Mutants of a nanobody against FabZ

The target is bacterial 3-hydroxyacyl-[acyl-carrier-protein] dehydratase FabZ: MELDARQIMEILPHRYPLLLVDKILHMELGKRIVGVKNVSVNEPYFQGHFPGFPLMPGVYILEAMAQVGGILMIKSLDLQVGKYAVVFAGIDEARFKKPVFPGDQLLLELEVISLKKTLSKMKGVAKVNGQVVAEAVLYAAARELSEITRKDS

The starting nanobody, numbered sequentially along its chain, is: QLQLVETGGGLVKPGGSLRLSCVVSGFSVNSRIFAWVRQAPGKELEWVSDILPDGYGIYYADSVKGRFTISTDNAKNTLYLQMSSLKPEDTAVYYCAREKFLKARHYDYWGQGTQVTVSS

Predicted structure:
């Protein structure tokens, strides 16, 4: 199953400048997903990271991976589209192996390790030109936006 | 069951052309990364080229850039390698292979291979 940017925006609440995923190339519900992010010089974080030397921040690579995983989580659990945000619950074993520059295309591969009611654990790998540039184990929670509050009830 | 069958190998003179085909059964050629990998006599396996679904990425080894073209035909579920300007150094068994998920240039399924011999 492929998804274009319009279909992704129907699933994820993220918008510019935080929506990073451009396309889904393949999705197997409950199992794995492959997404694409094209890295452009126009992205706002290049203004500060670093002046005169554009380098994609490692945390944005992880965020792009998490958005791809969030799509899989939302679709696999049949969560109500537009009412949920997928938020980080943890990140383990993050490694950044190669720099990522404007003009690069990230291939984002994620596989389910564990998928529960509103919690997921996924292994993720980001590739550029067929080589691994980053990897991590991502923990995520799906939350209704109304449940994200300073007060516990 | 996933099955990969290469055809199109043979004997060709230096400077000649050849097209290899890999018919994929039991799985969509467009659902994963597929590669051509070759093994020359007495040598280690050498990655030649790979292709992402829908052609979102196509990559070549430096030794074949400009001479080889990888492609897919989704309707026939087939992977191709068009080889031109062939050299004796291109003599090898050519395999199509599926890249292992979450790995780079590691393969979890292989065809039987097809022999390409470049000789006068």
């Amino acid at each position: 199953m492929e998804l274009d940017a319009r279909q992704i925006m129907e699933i994820l609440p993220h918008r510019y400048p935080l929506l990073l995923v451009d396309k889904i190339l393949h999705m197997e519900l409950g199992k794995r997903i492959v997404g694409v992010k094209n890295v452009s010089v126009n992205e706002p974080y290049f203004q500060g990271h670093f002046p005169g030397f554009p380098l994609m921040p490692g945390v944005y690579i992880l965020e792009a991976m998490a958005q791809v995983g969030g799509i899989l989580m939302i679709k696999s659990l049949d969560l109500q589209v537009g009412k949920y945000a997928v938020v980080f619950a943890g990140i383990d074993e993050a490694r950044f192996k190669k720099p990522v520059f404007p003009g690069d295309q990230l291939l984002l591969e994620l596989e389910v390790i564990s998928l529960k009611k509103t919690l997921s654990k996924m292994k993720g790998v980001a590739k550029v030109n067929g080589q691994v540039v980053a990897e991590a184990v991502l923990y995520a929670a799906a939350r209704e936006l109304s449940e994200i509050t300073r007060k516990d009830s | 069951q996933l099955q990969l069958v290469e055809t199109g190998g043979g004997l060709v003179k230096p400077g000649g052309s050849l097209r290899l085909s890999c018919v994929v059964s039991g799985f969509s050629v467009n659902s994963r990364i597929f590669a051509w990998v070759r093994q020359a006599p007495g040598k280690e396996l050498e990655w030649v080229s790979d292709i992402l679904p829908d052609g979102y990425g196509i990559y070549y080894a430096d030794s074949v850039k400009g001479r080889f073209t990888i492609s897919t035909d989704n309707a026939k579920n087939t992977l191709y390698l068009q080889m031109s300007s062939l050299k004796p150094e291109d003599t090898a068994v050519y395999y199509c292979a599926r890249e292992k998920f979450l790995k780079a240039r590691h393969y979890d399924y292989w065809g039987q291979g097809t022999q390409v011999t470049v000789s006068s």

All structures and binding effects described here are computed predictions, with nothing measured in a laboratory.

Does predicted binding rise after mutating binder Phe101 to Arg, replacing a CDR3 ring that lies against target Arg32, Val34, Glu109, Leu110 and Glu111? No, it falls, and the starting design remains the running best. The mutant cannot be placed reliably on the target, but a flexible, charged side chain probably fits this patch less well than a flat, nonpolar ring.

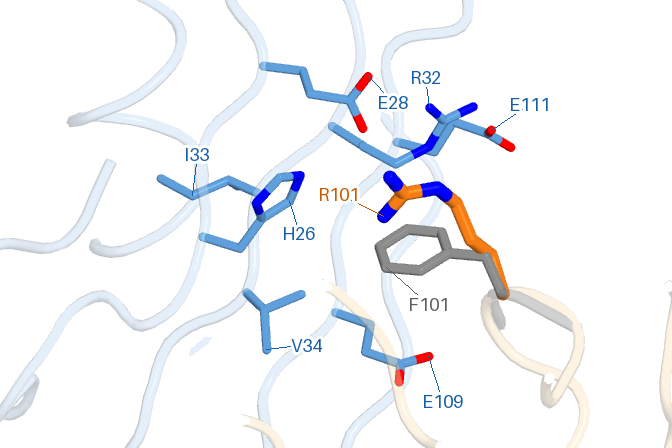
Phe101 to Arg is overlaid on the earlier pose, with the old side chain gray, the new one orange, and target residues including Arg32, Val34 and Glu111 blue. Each close-up shows one of several predicted models, with close polar atoms joined by dashes; the description keeps to bonds found in a majority of the models.

If we change Leu102 to Arg in CDR3, is the binder expected to hold on any differently? The leucine touches target Glu109, Glu111, Lys123 and Val125, and its backbone hydrogen bonds to Glu109. Yes, the binder is predicted to lose hold, so leucine stays. The new contacts are uncertain. Despite the nearby glutamates, the site may prefer a compact hydrophobic group beside Val125.

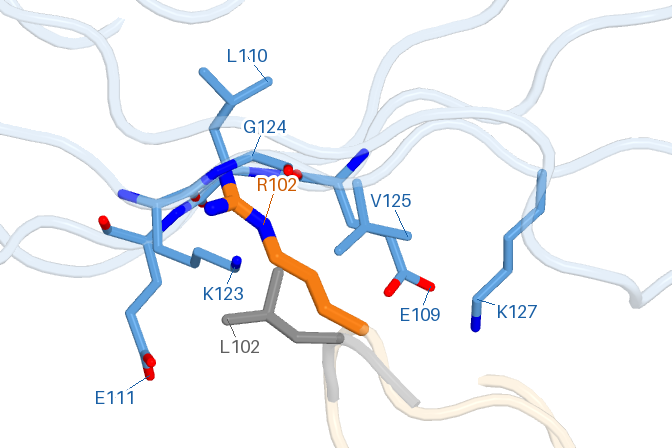
Leu102 to Arg is overlaid on the earlier pose near target Glu109, Glu111, Lys123 and Val125.

Is the target predicted to be bound less tightly after mutating binder Ile33 to Leu and Phe101 to Tyr? Ile33, in CDR1, grazes target Leu107, Glu109 and Lys127, while Phe101 covers the patch around Val34. Yes, less tightly by prediction, and both mutations are dropped. No dependable pose emerges. Burying the tyrosine hydroxyl could be costly, though either mutation may be responsible.

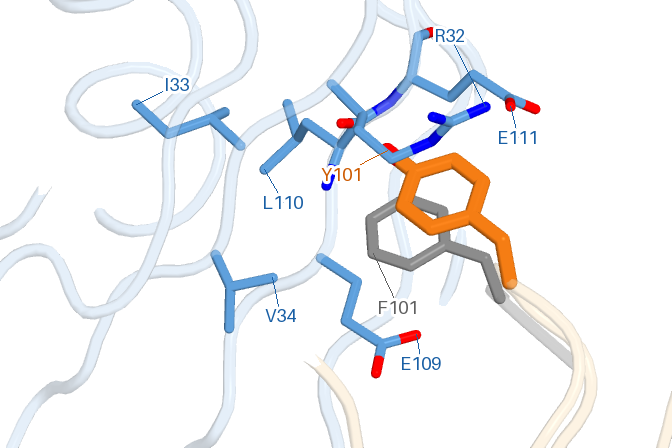
Phe101 to Tyr is superimposed on the earlier pose beside target Arg32, Val34 and Glu109.

Does modelled binding rise with binder Asp54 to Gly and Phe101 to Leu? Asp54, in CDR2, sits near the like charge of target Glu2, and Phe101 rests on the target's strands. No, it falls, and the running best is unchanged. With the pose unresolved, one possibility is that losing the broad ring outweighs any relief of repulsion.

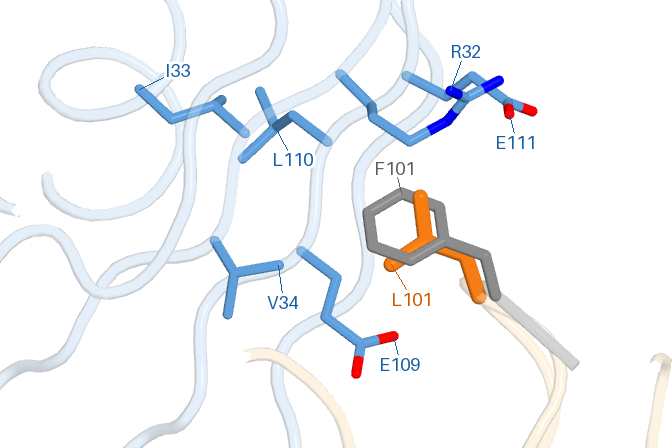
Phe101 to Leu is shown with target Arg32, Val34, Glu109 and Glu111.

If we swap binder Gly57 to Ser and Phe101 to Lys, is the computed hold any different? Gly57, in CDR2, just reaches target Gln105, and Phe101 lies over Val34 and its neighbors. Yes, the predicted hold weakens, so neither is kept. The mutant's placement is unclear. Lysine may suit the ring's site poorly, but its effect cannot be separated from the serine's.

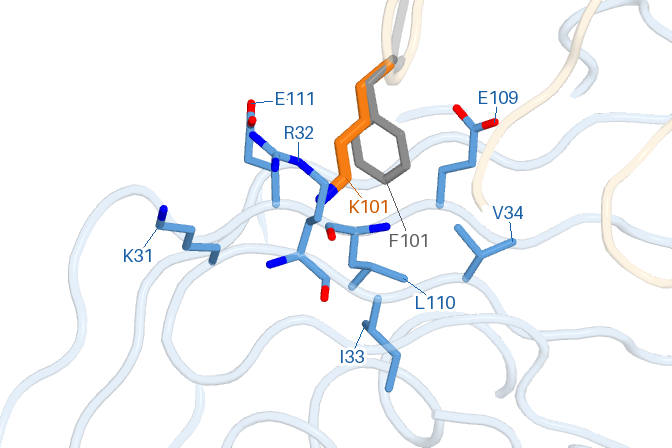
Phe101 to Lys is laid onto the earlier pose among target Lys31, Arg32, Val34 and Glu111.

Is FabZ expected to be bound less tightly after binder Ser31 to Gln and Glu99 to Asp? Ser31, in CDR1, brushes target His26, while Glu99, in CDR3, forms a salt bridge with Lys127 near the like-charged Glu109. Yes, weaker binding is predicted, and the pair is set aside. There is no trustworthy pose to inspect, although the shorter aspartate might struggle to reach the lysine.

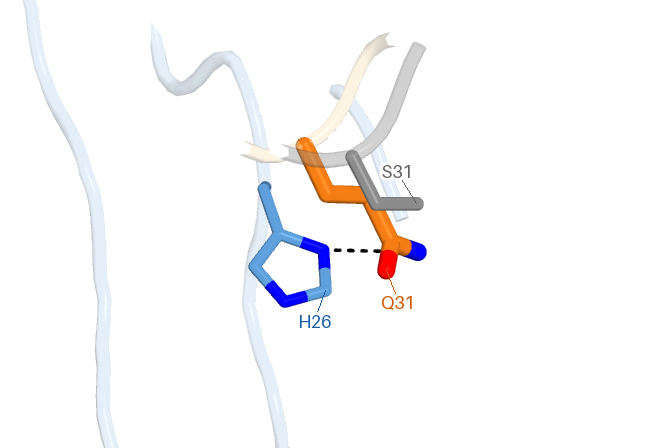
Ser31 to Gln appears next to target His26.

Does predicted binding rise after binder Gly57 to Val, at the CDR2 position that skims target Gln105? Yes, it rises greatly, and this mutant becomes the running best. Valine also makes only glancing contact with Gln105, but neighboring binder Tyr56 gains packing against target Val36 and loses its hydrogen bond to Lys23. The benefit may be indirect, with a branched residue restricting a loop that glycine leaves flexible.

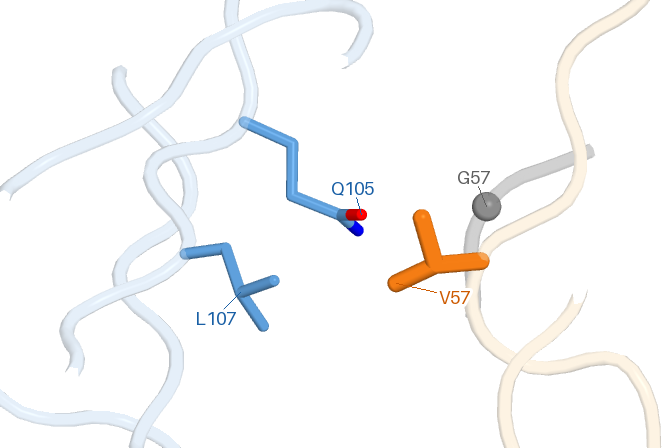
Gly57 to Val is shown with target Gln105 and Leu107.

If we add Phe34 to Met in CDR1 and His106 to Glu in CDR3, where neither original residue consistently touches the target, is the binder expected to hold on differently? Yes, it is predicted to hold better, and both join Val57 in the running best. Neither new residue makes lasting contact either, so the contacts do not explain the gain.

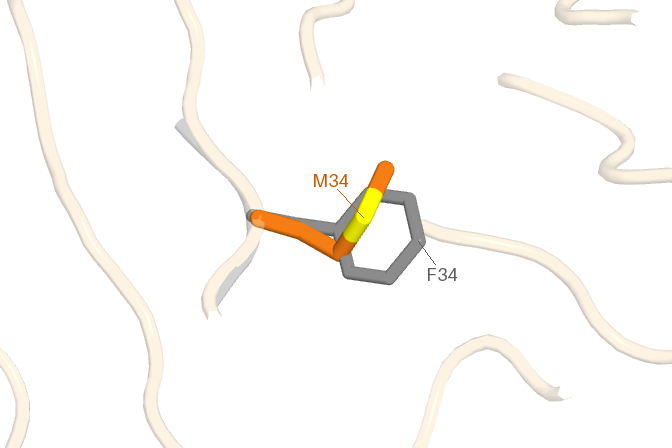
Phe34 to Met is shown with no target residue close enough to draw.

Is the target predicted to be bound less tightly after binder Ser31 to Thr and Arg105 to Glu? Ser31 now rests against target His26, and Arg105, in CDR3, lightly touches Asn129 and Gly130. Yes, far less tightly in the prediction, so both are discarded. Thr31 still meets His26, Glu105 grazes target Gln131, and binder Tyr56 gains a hydrogen bond to target Gln105. These shifts hardly account for the loss. The charge reversal is a possible cause, but it is not tested alone.

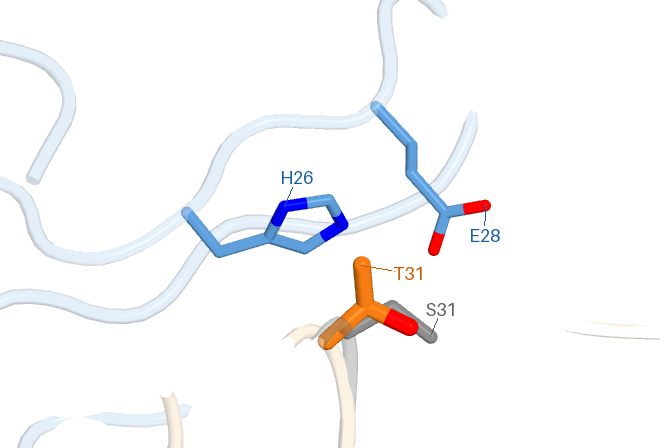
Ser31 to Thr appears beside target His26 and Glu28.

Does computed binding rise after binder Tyr56 to Phe and Phe101 to His? Tyr56, in CDR2, lies against target Lys23, Leu25 and Val36, while Phe101 occupies its patch around Val34. No, it falls steeply, and the running best stands. No reliable arrangement is found for the complex. One ring loses a hydroxyl and the other becomes smaller and more polar, so both sites may suffer.

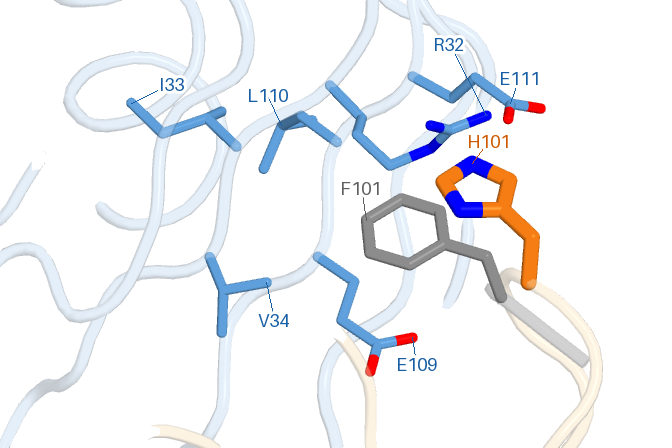
Phe101 to His is overlaid on the earlier pose with target Arg32, Val34 and Glu109.

If we change only Glu99 to Asp, shortening the acid that pairs with target Lys127 near Glu109, is the binder expected to hold on differently? Yes, it loses much of its predicted hold, so glutamate stays. Asp99 scarcely reaches Lys127, and the salt bridge disappears. Binder Ser31 also loses its packing on target His26, while binder Arg105 gains a hydrogen bond to the backbone of target Asn129. Since the charge is unchanged, reach is probably what matters.

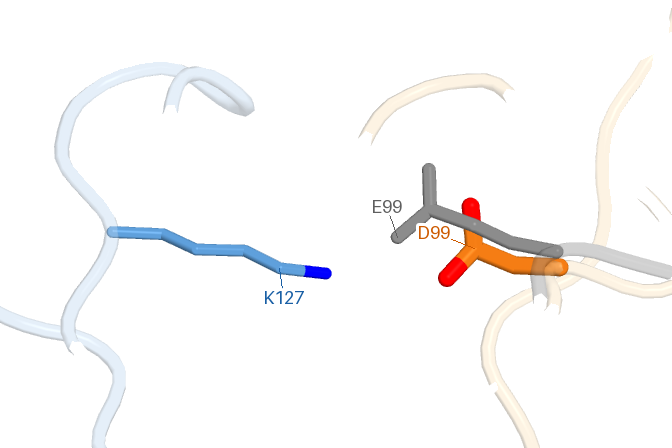
Glu99 to Asp is shown with target Lys127.

Is FabZ predicted to be bound less tightly after binder Val57 to Gly and Phe101 to Pro? The valine grazes target Gln105, and the ring spans the strands carrying Val34 and Glu109. Yes, much weaker binding is expected, and neither mutation is carried forward. The pose is uncertain, but the pair undoes a favorable mutation and puts proline in CDR3, which could distort the backbone beside Leu102.

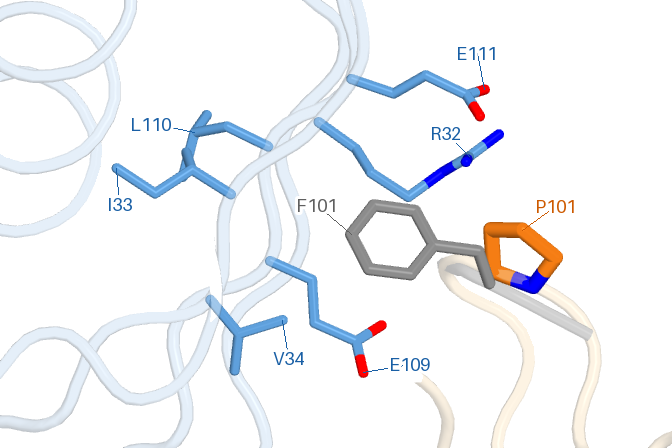
Phe101 to Pro is superimposed on the earlier pose near target Arg32, Val34 and Glu111.

Does predicted binding rise with binder Tyr56 to Phe alone, removing the hydroxyl from the ring that meets target Lys23, Leu25 and Val36? No, it falls, and tyrosine is retained. Phenylalanine keeps those contacts and adds target Gln105, so lost packing is no explanation. The hydroxyl may suit this partly polar surface, even though it has no steady hydrogen bond to the target in the running best.

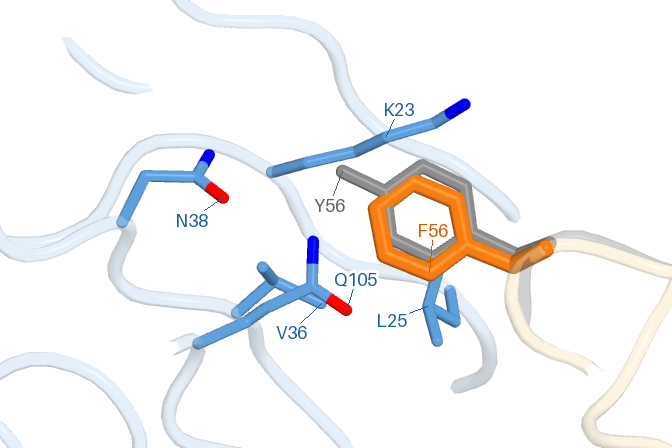
Tyr56 to Phe sits among target Lys23, Leu25, Val36, Asn38 and Gln105.

If we swap Ser31 to Gly and Tyr59 to Asn, is the binder predicted to hold on any differently? Ser31 contacts target His26, while Tyr59, in CDR2, leans on target Asn129 and hydrogen bonds to its backbone. Yes, the modelled hold improves, and both enter the running best. Gly31 only brushes target His26 and Val34, Asn59 touches Asn129 without the hydrogen bond, and binder Val57 now packs against target Leu107. Smaller side chains may let the loops settle more comfortably, though neither mutation can be credited alone.

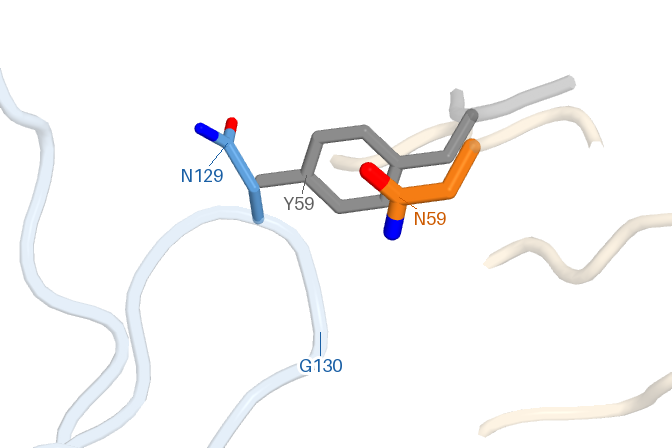
Tyr59 to Asn is shown beside target Asn129 and Gly130.

Is the target expected to be bound less tightly after binder Pro53 to Ala, at a CDR2 position with no consistent target contact? No, more tightly by prediction, and this becomes the running best. Ala53 settles against target Leu25, and binder Asp54 is no longer near the like charge of target Glu2, although Val57 gives up its packing on target Leu107. Removing the proline ring probably lets the loop adjust to the surface.

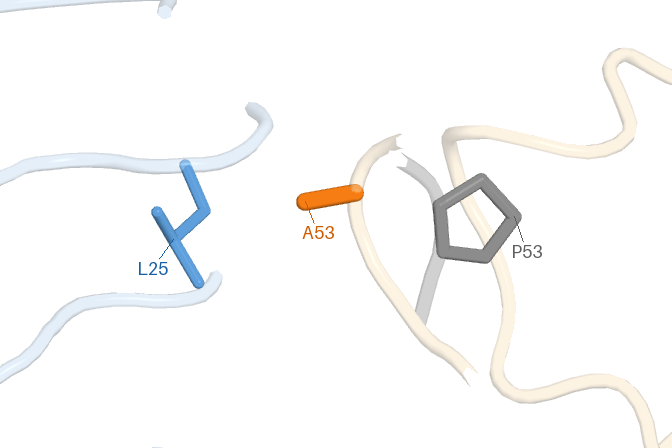
Pro53 to Ala appears with target Leu25.

Does modelled binding rise after binder Tyr56 to Leu and Lys103 to Gln? Tyr56 covers target Lys23, Leu25 and Val36, and the backbone of Lys103, in CDR3, hydrogen bonds to target Lys127. No, it falls sharply, and both are dropped. Gln103 preserves the backbone bond, but Leu56 only skims target Leu25 and Gln105, and binder Ala53 loses its packing on Leu25. This points toward the missing aromatic ring, without excluding a cost from the lost positive charge.

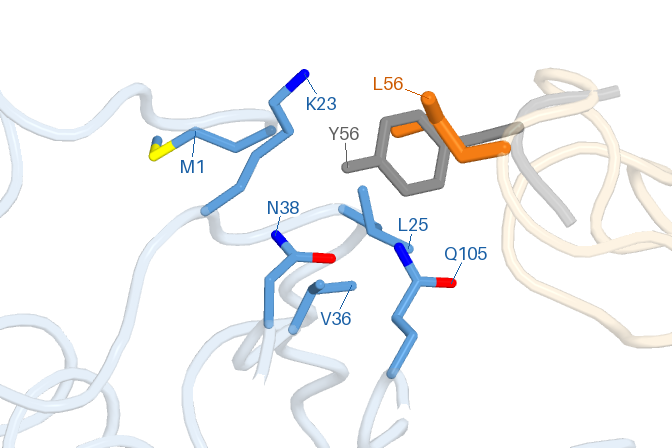
Tyr56 to Leu is shown among target Lys23, Leu25, Val36 and Gln105.

If we change Ala53 to Ser, adding a hydroxyl where the binder meets target Leu25, is the modelled hold any different? Not really. Predicted binding is about the same, and the running best keeps alanine. Serine maintains the Leu25 contact and adds a hydrogen bond to target Glu2, which may only repay the cost of displacing water from both groups.

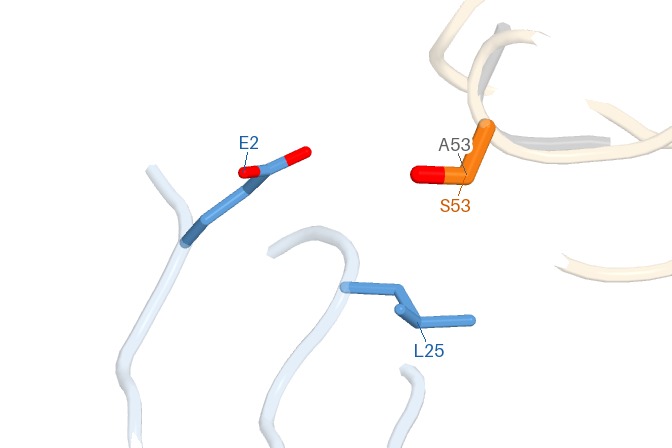
Ala53 to Ser is shown with target Glu2 and Leu25.

Is FabZ expected to be bound less tightly if Phe101 to Arg is made in the present running best, where the ring still touches target Arg32, Val34, Glu109, Leu110 and Glu111? Yes, weaker binding is predicted, and phenylalanine stays. Arg101 forms salt bridges with target Glu28 and Glu111 and lies against Glu111 and the like-charged Arg32, but no longer packs against Val34, Glu109 or Leu110. Binder Arg105 gains a hydrogen bond to the backbone of target Asn129. The new polar contacts apparently do not offset the repulsion and lost packing.

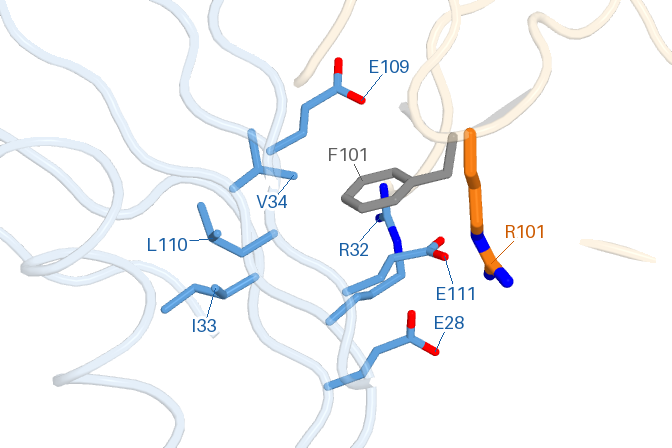
Phe101 to Arg appears among target Glu28, Arg32, Val34 and Glu111.

The best design overall, predicted to bind far better than the start and with a confidently modelled interface, is: QLQLVETGGGLVKPGGSLRLSCVVSGFSVNGRIMAWVRQAPGKELEWVSDILADGYVINYADSVKGRFTISTDNAKNTLYLQMSSLKPEDTAVYYCAREKFLKAREYDYWGQGTQVTVSS

It carries Ser31 to Gly, Phe34 to Met, Pro53 to Ala, Gly57 to Val, Tyr59 to Asn and His106 to Glu.

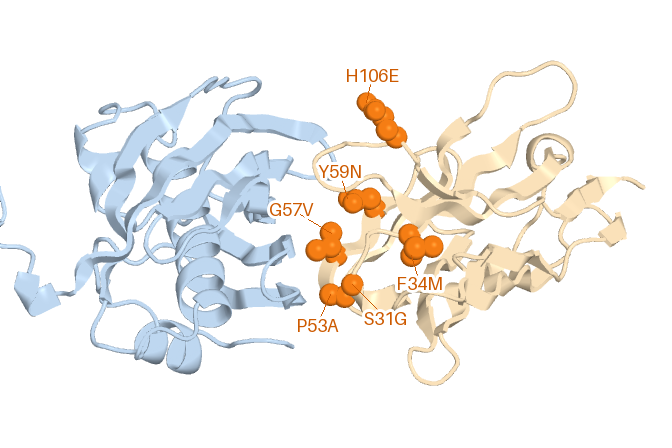
The whole final complex shows the target in pale blue and the binder in pale orange, with side chains that differ from the start as orange spheres.

What does this target want from a binder? In CDR3, the predictions favor phenylalanine at 101 over the patch around target Val34, leucine at 102 beside target Val125, and a glutamate at 99 long enough to pair with target Lys127. The backbones of binder Leu102 and Lys103 add hydrogen bonds to target Glu109 and Lys127, respectively.

In CDR2, they favor tyrosine at 56 against target Lys23, Leu25 and Val36, valine over glycine at 57, and a small alanine or serine at 53 beside target Leu25. Binder Leu52 rests on target Leu107 but is never varied. The binder pairs Gly31 with Asn59 and Met34 with Glu106 are also favored, with their individual contributions unknown.

The predictions disfavor arginine at binder position 101 or 102, a shorter acid at 99, and removal of the Tyr56 hydroxyl. Every mutant lacking Phe101 fares worse, though most carry a second mutation. On this surface, the predictions favor keeping a well-seated ring over trading it for extra salt bridges.